The target is FliT, a flagellar protein from Clostridium. Its site is a largely helical surface where hydrophobic side chains lie alongside polar and charged ones.

Target sequence: MKELMQQLVQFKQATMELIRALQQDEIHKLDALLDNRQVIIENMEKLQYTTEEFTDICDELDILKVQHELLKLMQTKKEDTKQELNKIQVTKNANNNYNKSFYNNASMFNKQI

The starting design is a helical minibinder of 63 residues: MEDAEEAIAKAKEVLKKRKSGSPREKRLKRAVETYERMKKRGDSKEAMKIVAQFIDVLLFLID

Backbone model:
């Protein structure tokens, strides 16, 4: 029970960070936050708990409410996130070298070119 | 519940088509395996819903 509570608190926190990242269009943070949530889910799976324990903690923490908020936000961001994923795929085709956005950094490099 | 099973079916289809082994595909695969184990042991609907929604997010980012 204490371990399950700890995991679900961390899950809620990671979910809220996902919501914040989506609201602020910080798409590069999503993978790390999803990795964190995935580890939490796996840790939770390894615990012994009853349906009552899980339900009580979810109710106390409003987990389902926060998850509903994330889902609604994902639906709103669906097109924007999808386009950003496509952009990343194009730039990450290794020979594109577009991760060299620093190369396109106008302030330092562009002052004489 | 139907949403959860729909998400799992989509995830399995994506995993069948995409065998590149990317971090996102590996995350999706692990989440599906976790969902299936929880379903098999009869976990609560709320736990299954949380994992299914997590899978929906993963699917969204792969596509």
């Amino acid at each position: 029970m204490k371990e399950l509570m700890q995991q679900l608190v961390q899950f809620k926190q990671a979910t809220m960070e996902l919501i914040r990242a989506l609201q602020q269009d910080e798409i590069h943070k999503l993978d790390a936050l999803l990795d964190n949530r995935q580890v939490i889910i796996e840790n939770m799976e390894k615990l012994q708990y009853t349906t009552e324990e899980f339900t009580d903690i979810c109710d106390e923490l409003d987990i389902l409410k926060v998850q509903h908020e994330l889902l609604k936000l994902m639906q709103t961001k669906k097109e924007d996130t999808k386009q950003e994923l496509n952009k990343i795929q194009v730039t990450k085709n290794a020979n594109n070298n577009y991760n060299k956005s620093f190369y396109n950094n106008a302030s330092m490099f562009n002052k004489q070119i | 519940m139907e949403d959860a099973e729909e998400a799992i079916a989509k995830a399995k289809e994506v995993l069948k088509k995409r065998k590149s082994g990317s971090p996102r595909e590996k995350r999706l695969k692990r989440a599906v395996e976790t969902y299936e184990r929880m379903k098999k042991r009869g976990d609560s609907k709320e736990a299954m819903k949380i994992v299914a929604q997590f899978i929906d997010v993963l699917l969204f980012l792969i596509d």

All structures and binding changes described here are computational predictions, not observations. Each variant is built on and compared with the parent sequence, the best design up to that point. Residues belong to the binder unless marked as the target's.

The first variant carries F54H and F60N, both in helix 3. F54 lies against target R37, Q38 and I41, and F60 against target M74 and K78. The pair is likely a large improvement and enters the parent sequence. H54 hydrogen-bonds to target R37 and Q38, while N60 keeps the old neighbors. Satisfying polar groups that a phenyl ring only covers may explain the gain, though neither edit is tested alone.

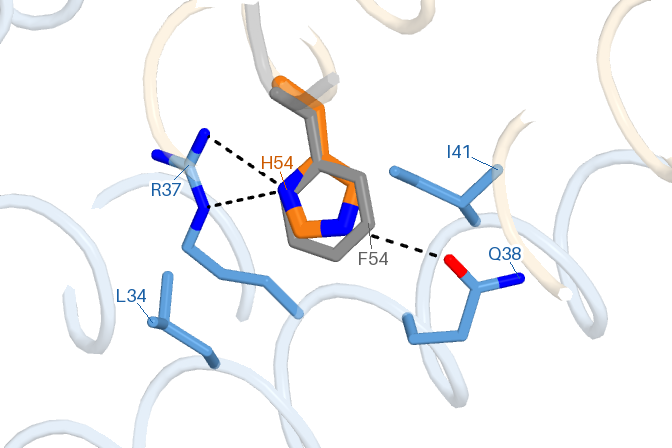
F54H beside target R37, Q38 and I41, with the old side chain gray, the new one orange and target residues blue. Only one of the repeated predictions is pictured each time, with dashes for its possible hydrogen bonds; the text counts only contacts that most of the models share.

I50V and L61V shorten two helix 3 side chains. I50 sits among target F11, F54 and I63, and L61 meets target L30, L34 and M74. Under these edits, predicted affinity moves upward, and both are kept. V50 retains its partners, whereas V61 touches only target L34. Smaller residues may let the helix seat more comfortably.

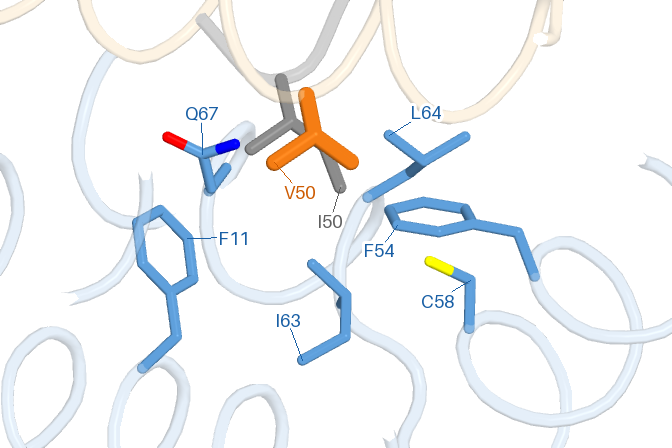
I50V among target F11, F54, I63 and Q67.

E46D and A47I alter the start of helix 3. E46 touches target F54, C58 and L64, near the like charge of target D59, and A47 touches target Y49 and F54. Given these edits, the binder will likely bind no differently, so the parent sequence stands. D46 hydrogen-bonds to target T55, but both new residues pack only against target F54, so gains and losses may cancel.

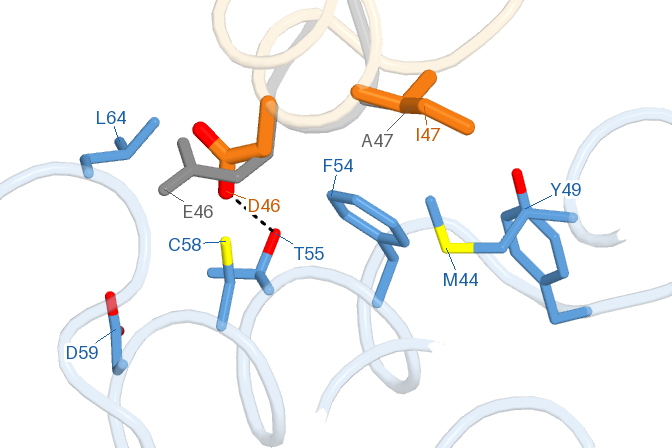
E46D and A47I near target Y49, F54, T55 and D59.

The next variant combines R18N, A47S and K49Y. Loop residue R18 has no lasting target contact, A47 meets target Y49 and F54, and K49 rests on target L64. The set is likely a setback and is dropped. The replacements keep the same partners, but D43 loses its hydrogen bond to target Y49. That loss, or a polar serine against aromatic rings, could be responsible.

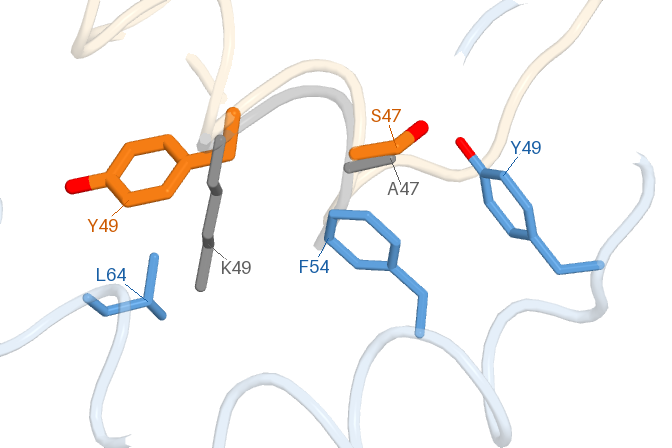
A47S and K49Y with target Y49, F54 and L64.

Q53H, H54M and V61F all fall in helix 3. Q53 hydrogen-bonds to target Q67, H54 to target R37 and Q38, and V61 touches target L34. Modelled affinity moves downward, and the edits are discarded. H53 bonds to target H68 instead, while M54 and F61 reach more hydrophobic surface. The extra packing apparently cannot repay the hydrogen bonds given up.

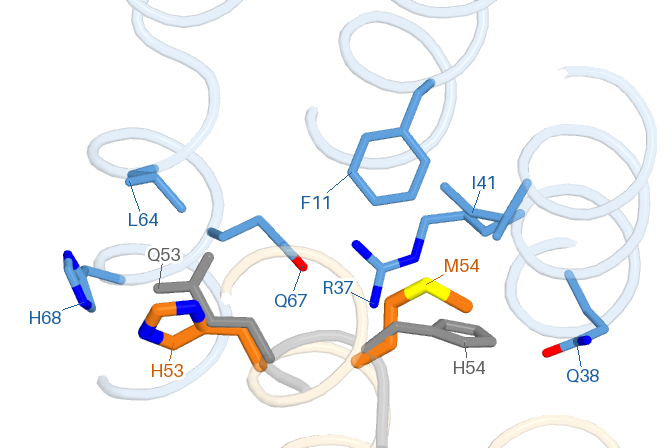
H54M and Q53H with target R37, Q38, Q67 and H68.

S20Y changes a loop residue with no steady partner, and H54N replaces the histidine bonded to target R37 and Q38. With these edits, the binder is expected to bind about as well, and the parent sequence stays. N54 makes both hydrogen bonds, suggesting that they matter more than the ring.

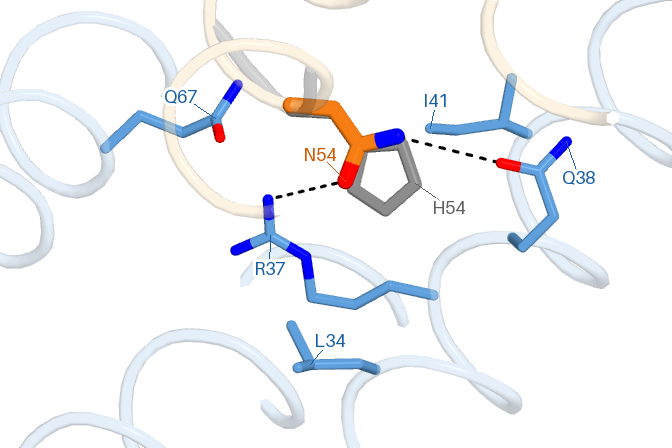
H54N beside target R37, Q38 and I41.

R27N and V57I come next. In helix 2, R27 forms salt bridges with target D31 and D35, while in helix 3, V57 contacts target L70, L71 and M74. The pair is likely a wash and is not kept. N27 bonds to the backbone of target L34, and I57 also reaches target Q67. New salt bridges, including one from R30 to target D35, may offset those lost.

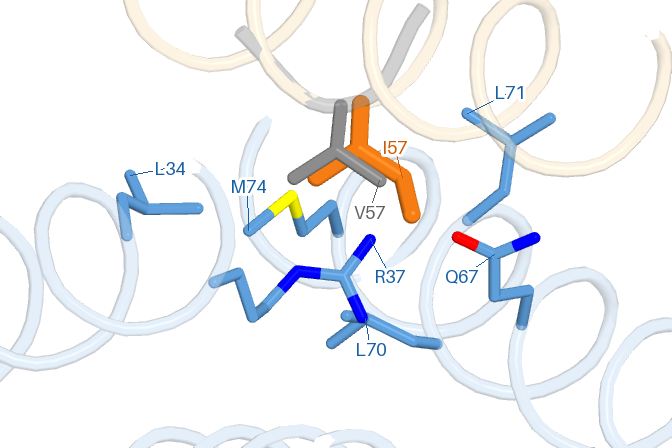
V57I against target Q67, L70, L71 and M74.

Another variant joins R18V, A31L and E46D. R18 has no regular partner, A31 in helix 2 grazes target Q38, and E46 lies on target F54, C58 and L64. Computed affinity falls sharply, and the variant is set aside. L31 presses on target Q38, D46 bonds to target T55, and R24 loses its salt bridge to target D31. Since E46D was tolerated alongside A47I, crowding by L31 is a plausible cause, though R18V may contribute.

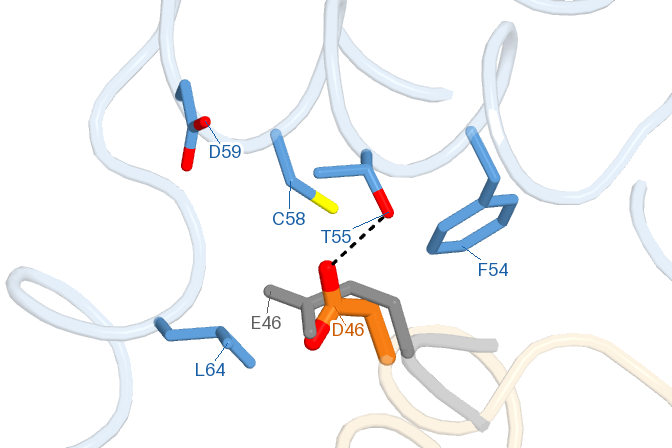
E46D near target F54, T55, C58 and L64.

R27K is paired with H54N. R27 bridges target D31 and D35, and H54 bonds to target R37 and Q38. So edited, the binder will likely bind much as before, leaving the parent sequence in place. K27 keeps the bridge to target D35 and N54 both side-chain hydrogen bonds, which seems to preserve enough of the original chemistry.

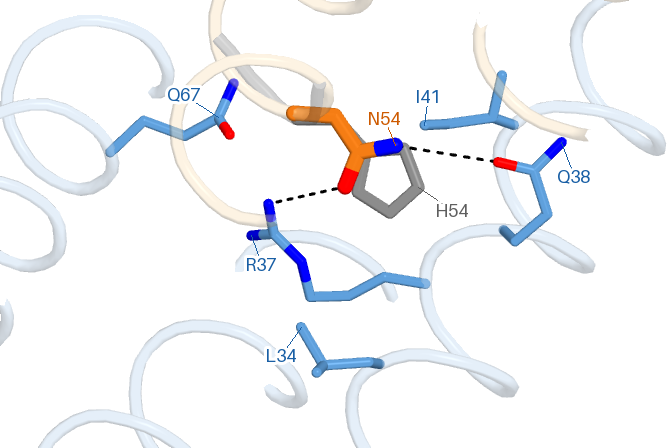
H54N with target R37, Q38, I41 and Q67.

E46L, A47V and V57A reshape helix 3. E46 lies on target F54, C58 and L64 near target D59, A47 on target Y49 and F54, and V57 on target L70, L71 and M74. Together they are likely an improvement and are carried forward. L46 keeps the glutamate's packing partners and adds target T55, while V47 touches only target F54 and A57 only target M74. Removing an acid from a hydrophobic patch beside another acid probably helps, although E46L is not isolated.

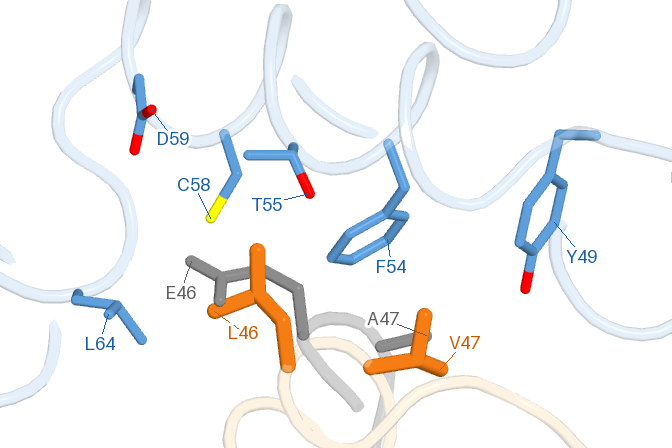
E46L and A47V with target F54, C58, D59 and L64.

R41S and D56E follow. R41, in helix 2, hydrogen-bonds to target Y49 and the backbone of target E45, and D56 touches target L71. Under these edits, predicted affinity hardly moves, and neither is adopted. E56 still meets target L71, while S41 has no stable contact, so the arginine's bonds may be worth little overall.

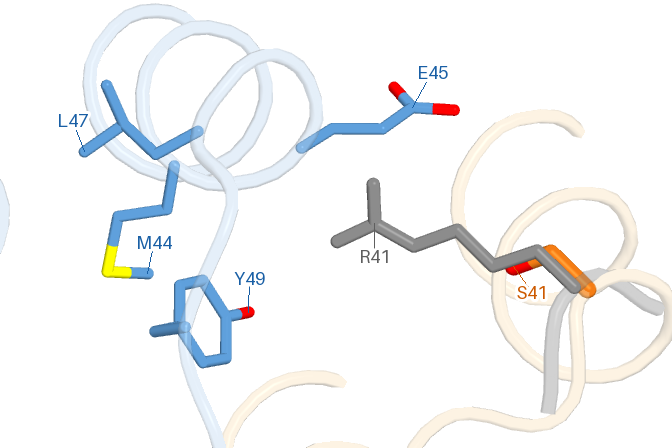
R41S near target E45 and Y49.

R41K and N60D replace that same arginine and an asparagine resting on target M74. Given both, the binder will likely bind no differently, and the parent sequence is retained. K41 keeps the backbone bond to target E45, while D60 gains a hydrogen bond to target Q75 and a salt bridge to target K78. The cost of shedding water may cancel these gains.

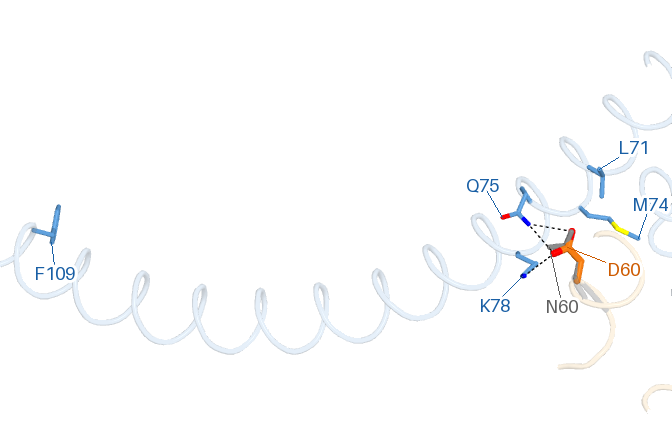
N60D beside target M74, Q75 and K78.

M48L, Q53D and L58T lie along helix 3. M48 has no persistent target contact, Q53 bonds to target Q67, and L58 leans on target L34. The trio is likely neutral and is left behind. L48 stays unengaged, D53 touches target Q67 without the hydrogen bond, and T58 only brushes target L34. The contacts do not explain why these losses are tolerated.

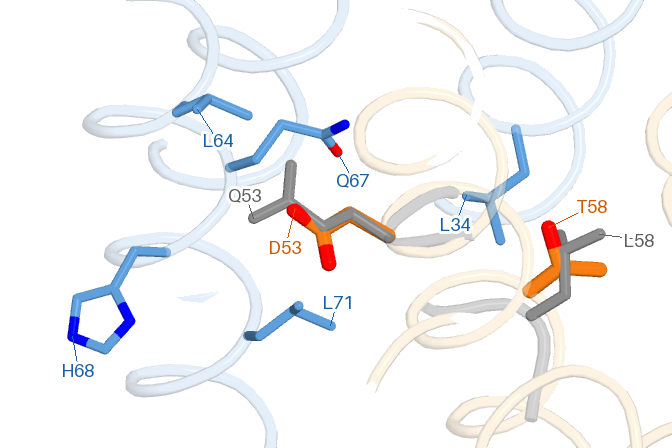
Q53D and L58T with target L34, Q67 and L71.

V47A and L58E change residues that pack against target F54 and L34, respectively. Expected affinity moves downward, so the parent sequence holds. Both new residues keep those partners. Placing a carboxylate against leucine is a likely penalty, though the smaller A47 may also cover its partner less well.

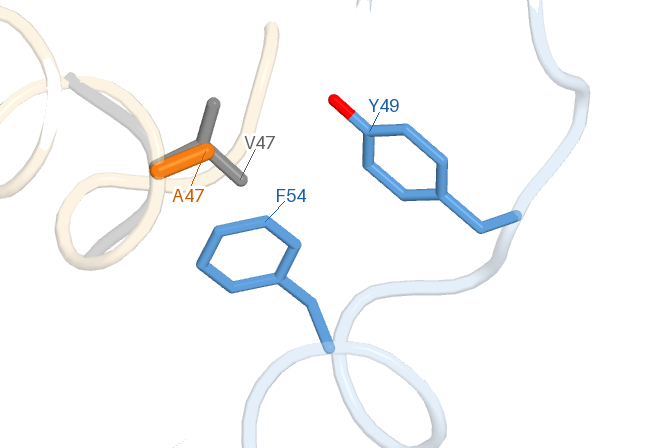
V47A beside target Y49 and F54.

Q53V and H54L replace the glutamine bonded to target Q67 and the histidine bonded to target R37 and Q38. With this pair, the binder will likely bind far worse, and it is rejected. Packing partners are unchanged, but those hydrogen bonds vanish, as does the one from the V50 backbone to target Q67. The target's polar groups are probably left covered yet unsatisfied.

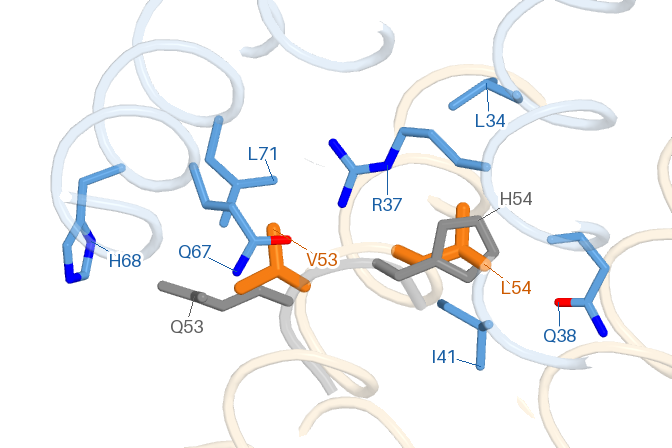
H54L and Q53V with target R37, Q38 and Q67.

M1S and R41A change the unengaged N-terminal residue and the arginine that bonds to target E45 and Y49. The pair is likely an improvement and is kept. Neither new residue holds a target contact, so the interface offers no explanation. Alanine favors helices more than serine does, which might distinguish this variant from the one with R41S, but M1S could also matter.

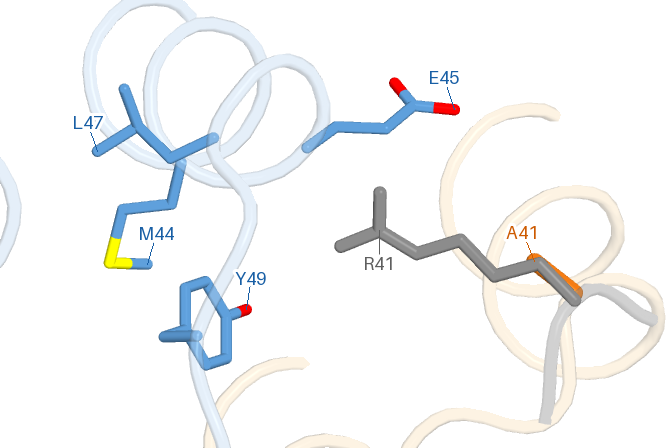
R41A near target E45 and Y49.

The best design carries M1S, R41A, E46L, A47V, I50V, F54H, V57A, F60N and L61V. It is predicted to bind far better than the starting design, with a confidently modelled interface.

Final sequence: SEDAEEAIAKAKEVLKKRKSGSPREKRLKRAVETYERMKKAGDSKLVMKVVAQHIDALLNVID

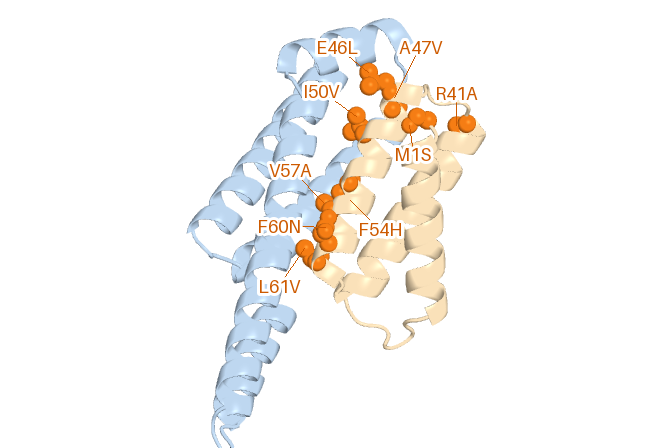
The final complex, with the target pale blue, the binder pale orange and side chains that differ from the start as orange spheres.

Against this target, the predictions favor a helix 3 that matches hydrophobic and polar patches in turn. Aliphatic residues at 46, 47 and 50 cover the patch formed by target F11, F54, C58, I63 and L64, while L58 and V61 meet target L34, and alanine suffices at 57. Position 54 is best served by a hydrogen-bonding side chain, histidine or asparagine, facing target R37 and Q38, with Q53 pairing with target Q67. Position 60 accepts asparagine or aspartate.

On helix 2, R24, R27, R30 and R37 complement target D31, D35, E42 and E45, although position 27 tolerates other polar residues and position 41 needs no contact. Judging from edits made in combination, the predictions disfavor hydrophobic residues at 54, an acid at 58 and possibly added bulk at 31.